Tuning a minibinder against the small subunit of 3-isopropylmalate dehydratase

The target, the small subunit of 3-isopropylmalate dehydratase: MMRGRVHKYARDNIDTDVIIPGPYLKIMDHNELAKHAMEGIDREFVKKVKKGDFILAGRNFGCGSSREHAPIALSYAGISAVLALSFARIFYRNAVDGAYLLPIEIGEDAYNEIEDGDELEIDIERNEVRNISKGKVYAMKPFPPLIKRIVDAGGLFNYTPE

The starting binder, 77 residues long: KVREIFREEAEKDPDMKELLELYEKGEGKSEEEEDLGIVLEMIENKYGESEEDYEETIKAFLRAVLKEFREIKRRRQ

A model of the two together, with the target as the first chain:
């Protein structure tokens, strides 16, 4: 059960340069890297975000070049999940592989109705996104079974297949 | 390195061979088959460049993916 507030960026194609600009990719310390998360769209993001919070975005979140720095920066800034209409495949893979954050696919209803600052509770076992602020519940796309097991283990290196 | 192990396992098991062909195919996958592709890509990226010998771990992962692939096929019958 995950709980936090939404930081809504109602925009498609939020790319990896928006999430973590190129000049910062040399930063080796993940906590220092995280200070620049979402700098391409919201310079106040790192001042507002609290541990456990969520990003809400449109289609193709995490597009552009392949950068593990993107889910790392978001995770170390405190983001536990990104809710989006869809994800770029490489961002999705990097987030799951390292267990940095959950890439949660939602429908148009949740995307349009959830507002910036709303408090959500996410139940990945029931595949539900509950908007506590508005008293509404939305479905999320279930994680595929093997991906779910990798996420529950804490990343690919921590998962022991039978 | 991972791809070579995958090919060796594919020679031993027709379902593994079908899985390899699916993985190398650029189109025509169902959503469930695409999800398996994501896992196979993770395995390749994580273990493909390592100097350490992960052969048995890679085989175990391939069999876990194969189990899911067989389950998908079973549900379609």
């Amino acid at each position: 059960m995950m709980r936090g507030r939404v930081h809504k960026y109602a925009r498609d194609n939020i790319d990896t340069d928006v999430i973590i600009p190129g000049p910062y990719l040399k930063i080796m310390d993940h906590n220092e890297l995280a200070k620049h998360a979402m700098e391409g769209i919201d310079r106040e993001f790192v001042k507002k975000v609290k541990k456990g919070d969520f990003i809400l975005a449109g289609r193709n979140f995490g597009c552009g070049s392949s950068r593990e720095h993107a889910p790392i920066a978001l995770s170390y800034a405190g983001i536990s999940a990104v809710l989006a209409l869809s994800f770029a495949r490489i961002f999705y893979r990097n987030a799951v592989d390292g267990a940095y954050l959950l890439p949660i696919e939602i429908g148009e209803d949740a995307y349009n109705e959830i507002e910036d600052g709303d408090e959500l509770e996410i139940d990945i076992e029931r595949n539900e996104v509950r908007n506590i602020s508005k008293g509404k519940v939305y479905a999320m796309k279930p994680f595929p079974p093997l991906i779910k097991r990798i996420v529950d283990a804490g990343g690919l290196f921590n998962y022991t297949p039978e | 390195k991972v791809r070579e192990i995958f090919r060796e396992e594919a020679e031993k098991d027709p379902d593994m061979k079908e899985l390899l062909e699916l993985y190398e195919k650029g189109e025509g996958k169902s959503e469930e088959e695409e999800d398996l592709g994501i896992v196979l890509e993770m395995i390749e990226n994580k273990y493909g460049e390592s100097e350490e010998d992960y052969e048995e771990t890679i085989k175990a992962f391939l069999r876990a993916v194969l189990k899911e692939f067989r389950e998908i096929k079973r549900r379609r019958q």

The site combines a largely charged stretch (target R89, Y92, R93 and D97) with a mostly hydrophobic surface running from target P144 to P161. The binder's third helix spans both, while its fourth meets target L146, R149 and the region around Y159. All structures and binding changes here are computed predictions, not measurements. Each round mutates the parent, the best binder so far.

Round 1. What happens to binding in the M42P, K46Y variant?

Result: It is predicted to fall sharply. Binder M42 rests on target R93, V96 and D97, and binder K46 forms a salt bridge with that aspartate. The variant cannot be placed reliably on the target. Proline may disrupt the third helix, though the lost charge could also matter.

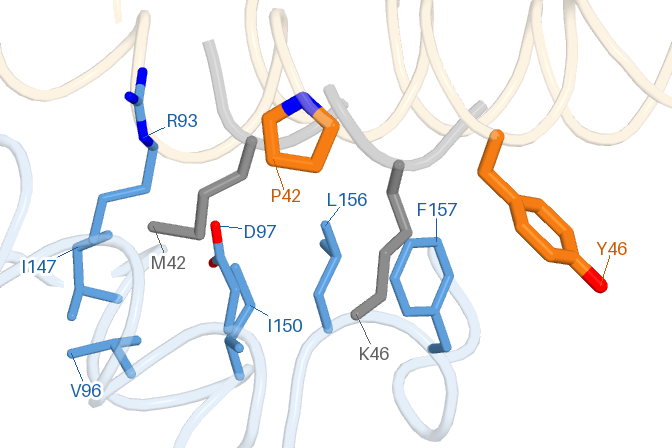
M42P and K46Y near target R93, D97 and F157, with old side chains gray, new ones orange and target residues blue. Here and below, any dashes link polar atoms that lie close in one sampled model; the text goes by what most predictions agree on, which may be fewer bonds.

Round 2. Do E34L and D35N reduce the binder's affinity?

Result: Yes, predicted affinity decreases. Binder position 34 loses its salt bridge and backbone hydrogen bond to target R89, while position 35 still touches target P144. The lost pairing with arginine is the likelier cause.

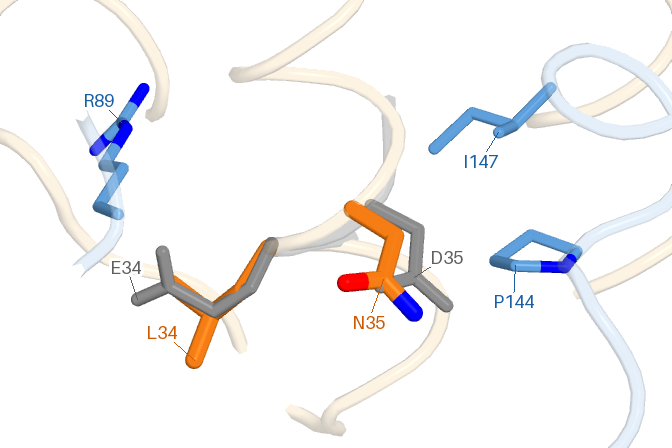
E34L and D35N beside target R89, P144 and I147.

Round 3. Should I38A with N45D be considered a gain-of-binding variant?

Result: No, it is expected to lose binding. Binder I38 nestles among target R89, Y92, R93 and I147, whereas binder N45 only grazes R93. No dependable complex emerges for the variant, but alanine plausibly leaves a gap.

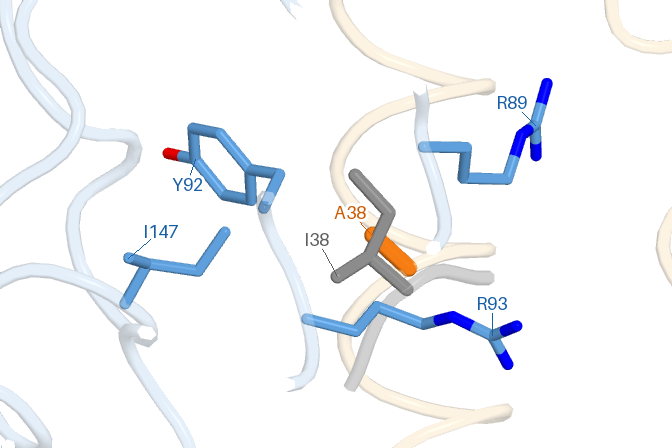
I38A among target R89, Y92, R93 and I147.

Round 4. Does F61H make this a better binder?

Result: Yes, it is predicted to, and it becomes the parent. Histidine touches target L156, Y159 and P161 just as phenylalanine does, and binder Y47 now reaches L156. A smaller, more polar ring may suit this spot, though the contacts do not settle why.

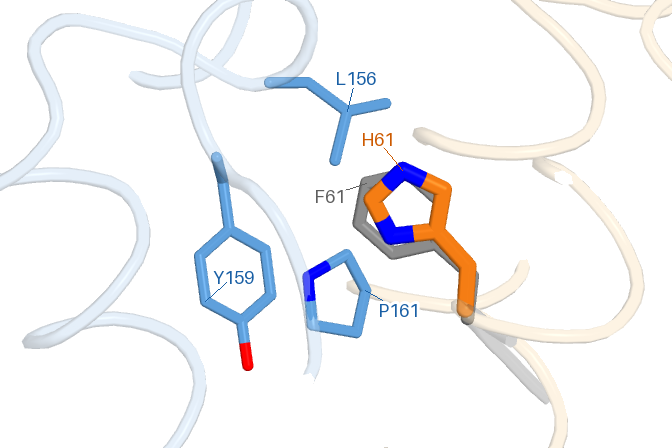
F61H against target L156, Y159 and P161.

Round 5. What happens to binding with A60Y and H61I?

Result: It is expected to go down. Binder Y60 adds contact with target T160, but isoleucine at 61 keeps only target Y159, losing L156 and P161. A branched side chain may cover this surface less well than a ring.

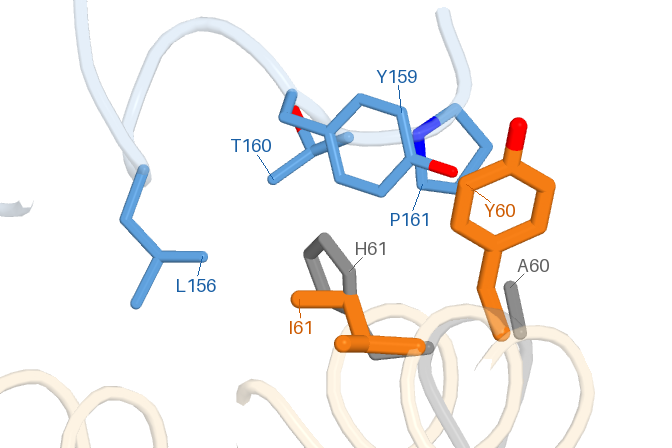
A60Y and H61I near target L156, Y159, T160 and P161.

Round 6. Does E31D reduce affinity for the target?

Result: No, modelled affinity seems steady, and the parent is kept. The shorter acid gives up the salt bridge to target K141, suggesting that this pair contributes little.

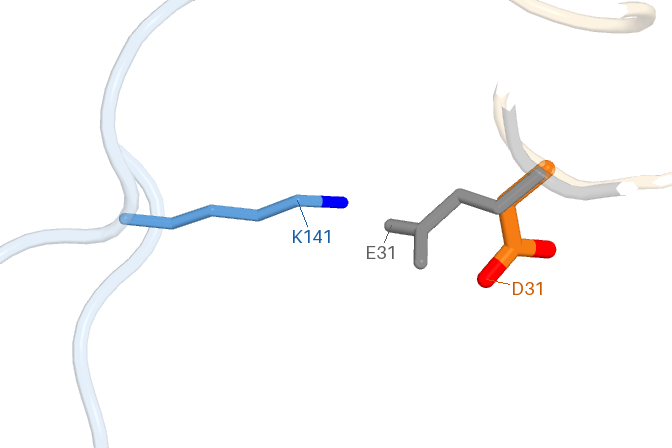
E31D beside target K141.

Round 7. Should L22M with H61F count as a gain of binding?

Result: No, the prediction is a large loss. Binder position 22 stays off the interface, and the restored phenylalanine still meets target L156, Y159 and P161. The direction agrees with round 4, but the contacts do not explain the size, and L22M may contribute.

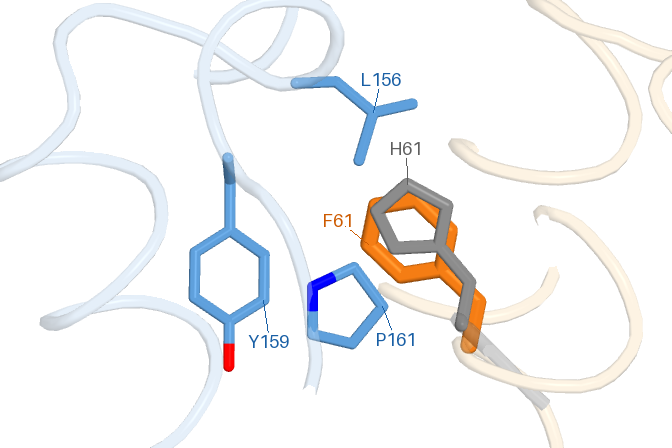
H61F against target L156, Y159 and P161.

Round 8. Do V39F and A64K make a better binder?

Result: No, a far worse one by prediction. Binder V39 fits against target L146, I147 and I150, and binder A64 against target P161. The variant finds no convincing binding arrangement, perhaps because a bulky ring and a long, charged side chain crowd this hydrophobic surface.

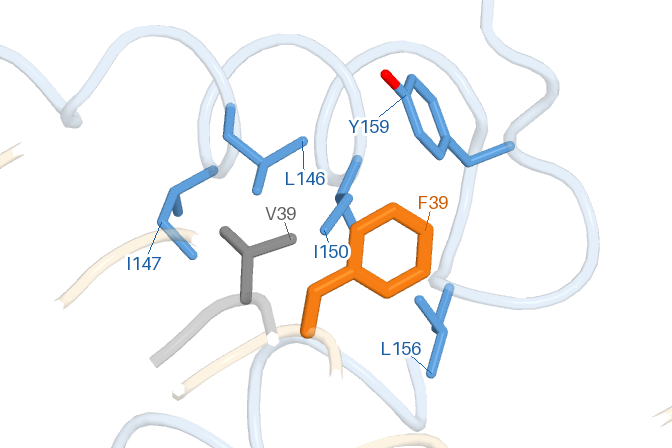
V39F facing target L146, I147 and I150.

Round 9. What happens to binding in the V65Y variant?

Result: Computed binding drops steeply. Valine lies against target L146, and with tyrosine the binder's placement becomes uncertain. This lone mutation suggests there is too little room for a large polar ring.

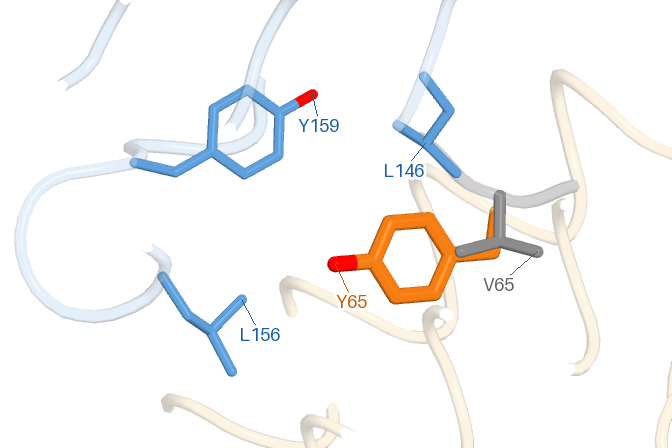
V65Y near target L146, L156 and Y159.

Round 10. Do L40F and N45H reduce the binder's affinity?

Result: No, predicted affinity increases, and both pass into the parent. Where binder N45 only brushes target D97, histidine hydrogen-bonds to target E68 and D97 and leans on R93, although binder E41 loses its salt bridge to R93. Binder position 40 has no lasting target contact either way. Histidine is the likelier contributor, but the pair is not separated.

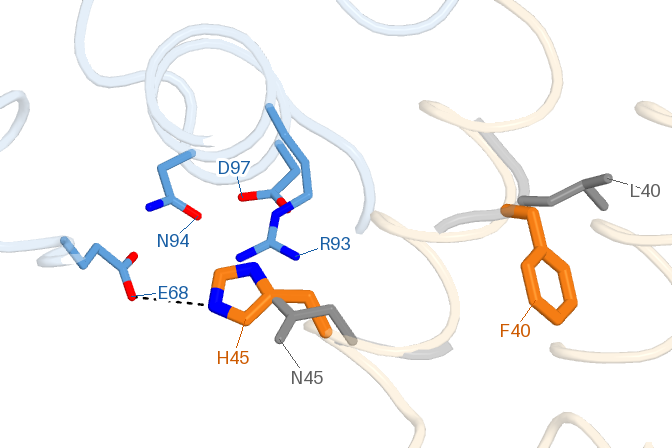
N45H and L40F with target E68, R93, N94 and D97.

Round 11. Is H45D with E68V a gain-of-binding variant?

Result: No, it is predicted to lose binding heavily. Binder D45 pairs with target R93, but gives up histidine's hydrogen bonds and puts a negative charge beside target D97. Binder position 68 trades its salt bridge with target R149 for contact with L146. Both changes could hurt.

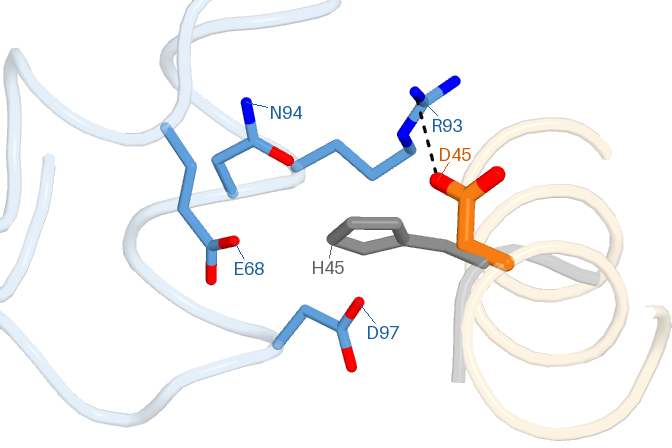
H45D among target E68, R93, N94 and D97.

Round 12. Do I43M and H61Y improve the binder?

Result: No, it is modelled as worse. Binder position 43 still only skims target L156. Tyrosine adds contact with target I150 and hydrogen bonds to the backbone of L156 and Y159, while binder V65 leaves target L146. The larger ring may shift the fourth helix, and added contacts alone do not guarantee improvement.

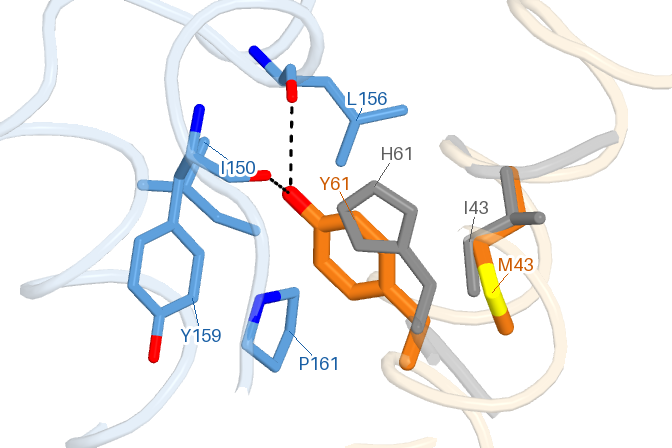
H61Y and I43M near target I150, L156, Y159 and P161.

Round 13. What happens to binding with I38M and K46I?

Result: It is predicted to go up, making this the new parent. Methionine keeps target R89, Y92 and R93 and reaches I147, which the parent's isoleucine no longer touches. Binder I46 meets target D97, L156 and F157, as lysine does. Flexibility at 38 and greater hydrophobicity at 46 may each help.

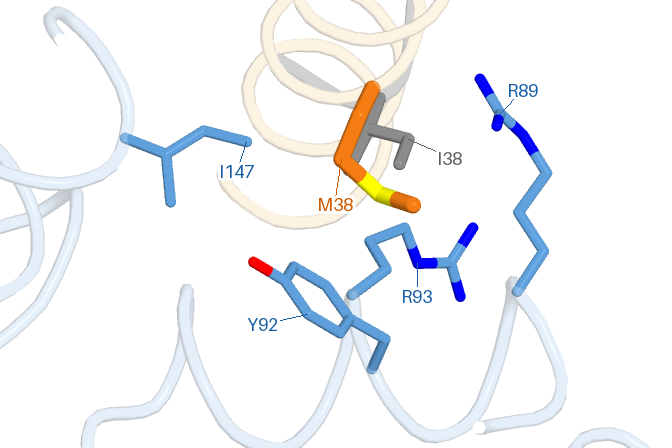
I38M among target R89, Y92, R93 and I147.

Round 14. Do E34L and E68Y reduce affinity?

Result: Yes, computed affinity decreases. The salt bridges from these positions to target R89 and R149 disappear, although binder L34 keeps the backbone hydrogen bond and binder Y68 touches target P145. Binder M38 also slips off target I147. The two acids probably help hold the helices in place.

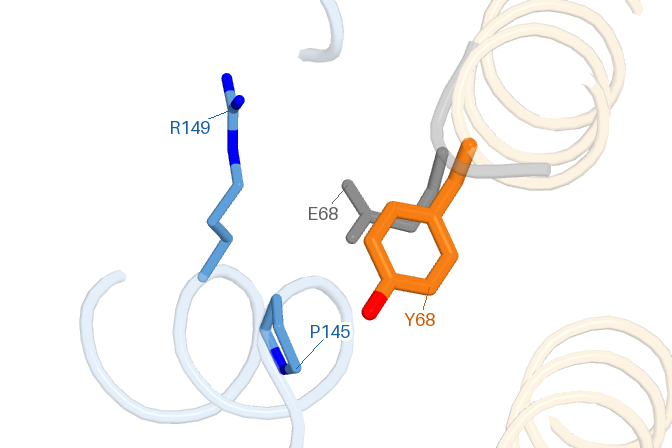
Binder E68Y beside target P145 and R149.

Round 15. Should E34M with M38R be considered a gain of binding?

Result: No, a large loss is expected. Binder position 34 lets go of target R89, and arginine at 38 retains only target Y92. A positive charge probably sits poorly between target R89 and R93, compounding the lost salt bridge.

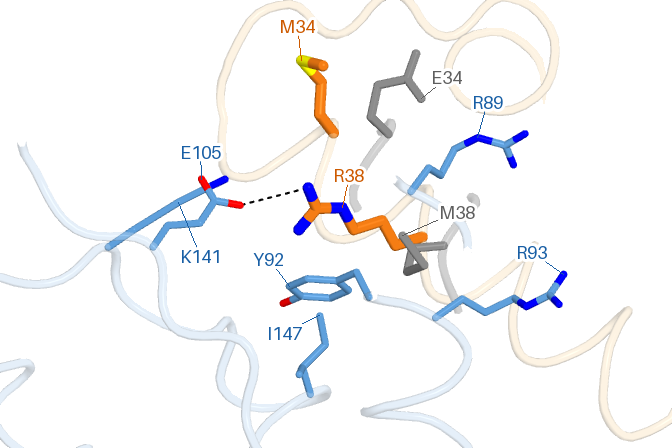
M38R and E34M near target R89, Y92, R93 and I147.

Round 16. Do E41Q and A64F make this a better binder?

Result: No, the prediction is a worse one. Glutamine turns a salt bridge with target R89 into a hydrogen bond. Phenylalanine reaches target L146, R149 and Y159, but binder V39 loses target I147 and binder V65 loses target L146. The ring may displace its neighbors.

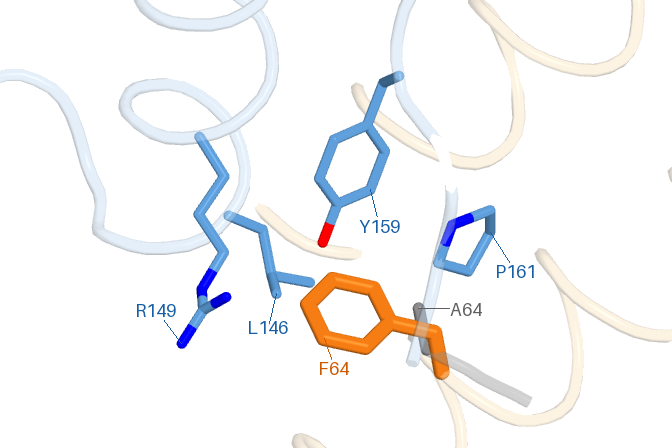
A64F among target L146, R149, Y159 and P161.

Round 17. What happens to binding in the M38W, I43N variant?

Result: It is predicted to fall a long way. Both positions keep their target partners, yet binder V39 loses target I147 and I150, and binder E34 loses its backbone hydrogen bond to target R89. Tryptophan may wedge the helix away, while polar asparagine may suit target L156 poorly.

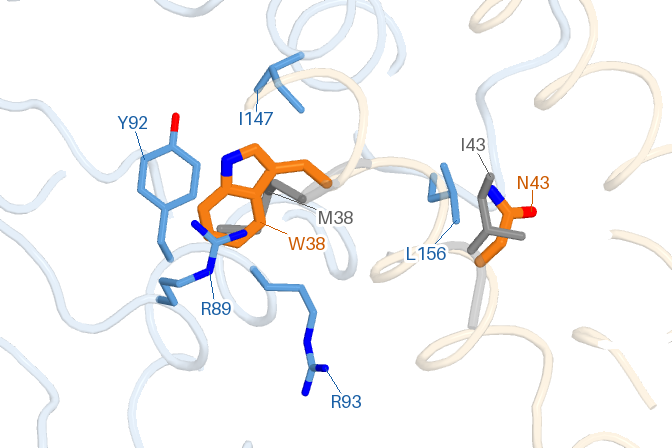
M38W and I43N with target R89, Y92, R93, I147 and L156.

The best design comes from round 13. It carries I38M, L40F, N45H, K46I and F61H, and is predicted to bind far better than the start.

Its sequence: KVREIFREEAEKDPDMKELLELYEKGEGKSEEEEDLGMVFEMIEHIYGESEEDYEETIKAHLRAVLKEFREIKRRRQ

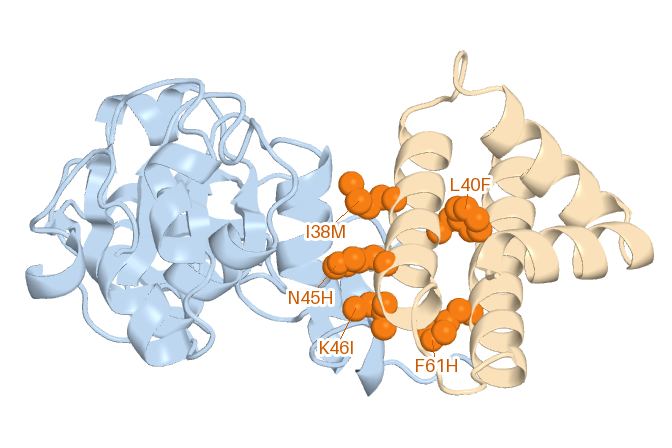
The final complex, with the target pale blue, the binder pale orange and side chains that differ from the start as orange spheres.

The predictions favor a hydrophobic center on the binder's third helix: flexible M38 reaching target Y92 and I147, compact V39 against target L146, I147 and I150, M42 on target V96, and I46 on target L156 and F157. On the fourth helix, they favor histidine at 61 and small residues at 64 and 65. Around this center, they favor binder H45 hydrogen-bonding to target E68 and D97, binder acids at 34 and 41 facing target R89, and binder E68 facing target R149. The salt bridge from binder position 31 looks dispensable.

They disfavor proline within the third helix, bulky rings at binder positions 38, 39, 64 and 65, alanine or a positive charge at 38, and a negative charge at 45. Only positions 31, 61 and 65 are tested alone, so the other preferences are inferred from paired mutations.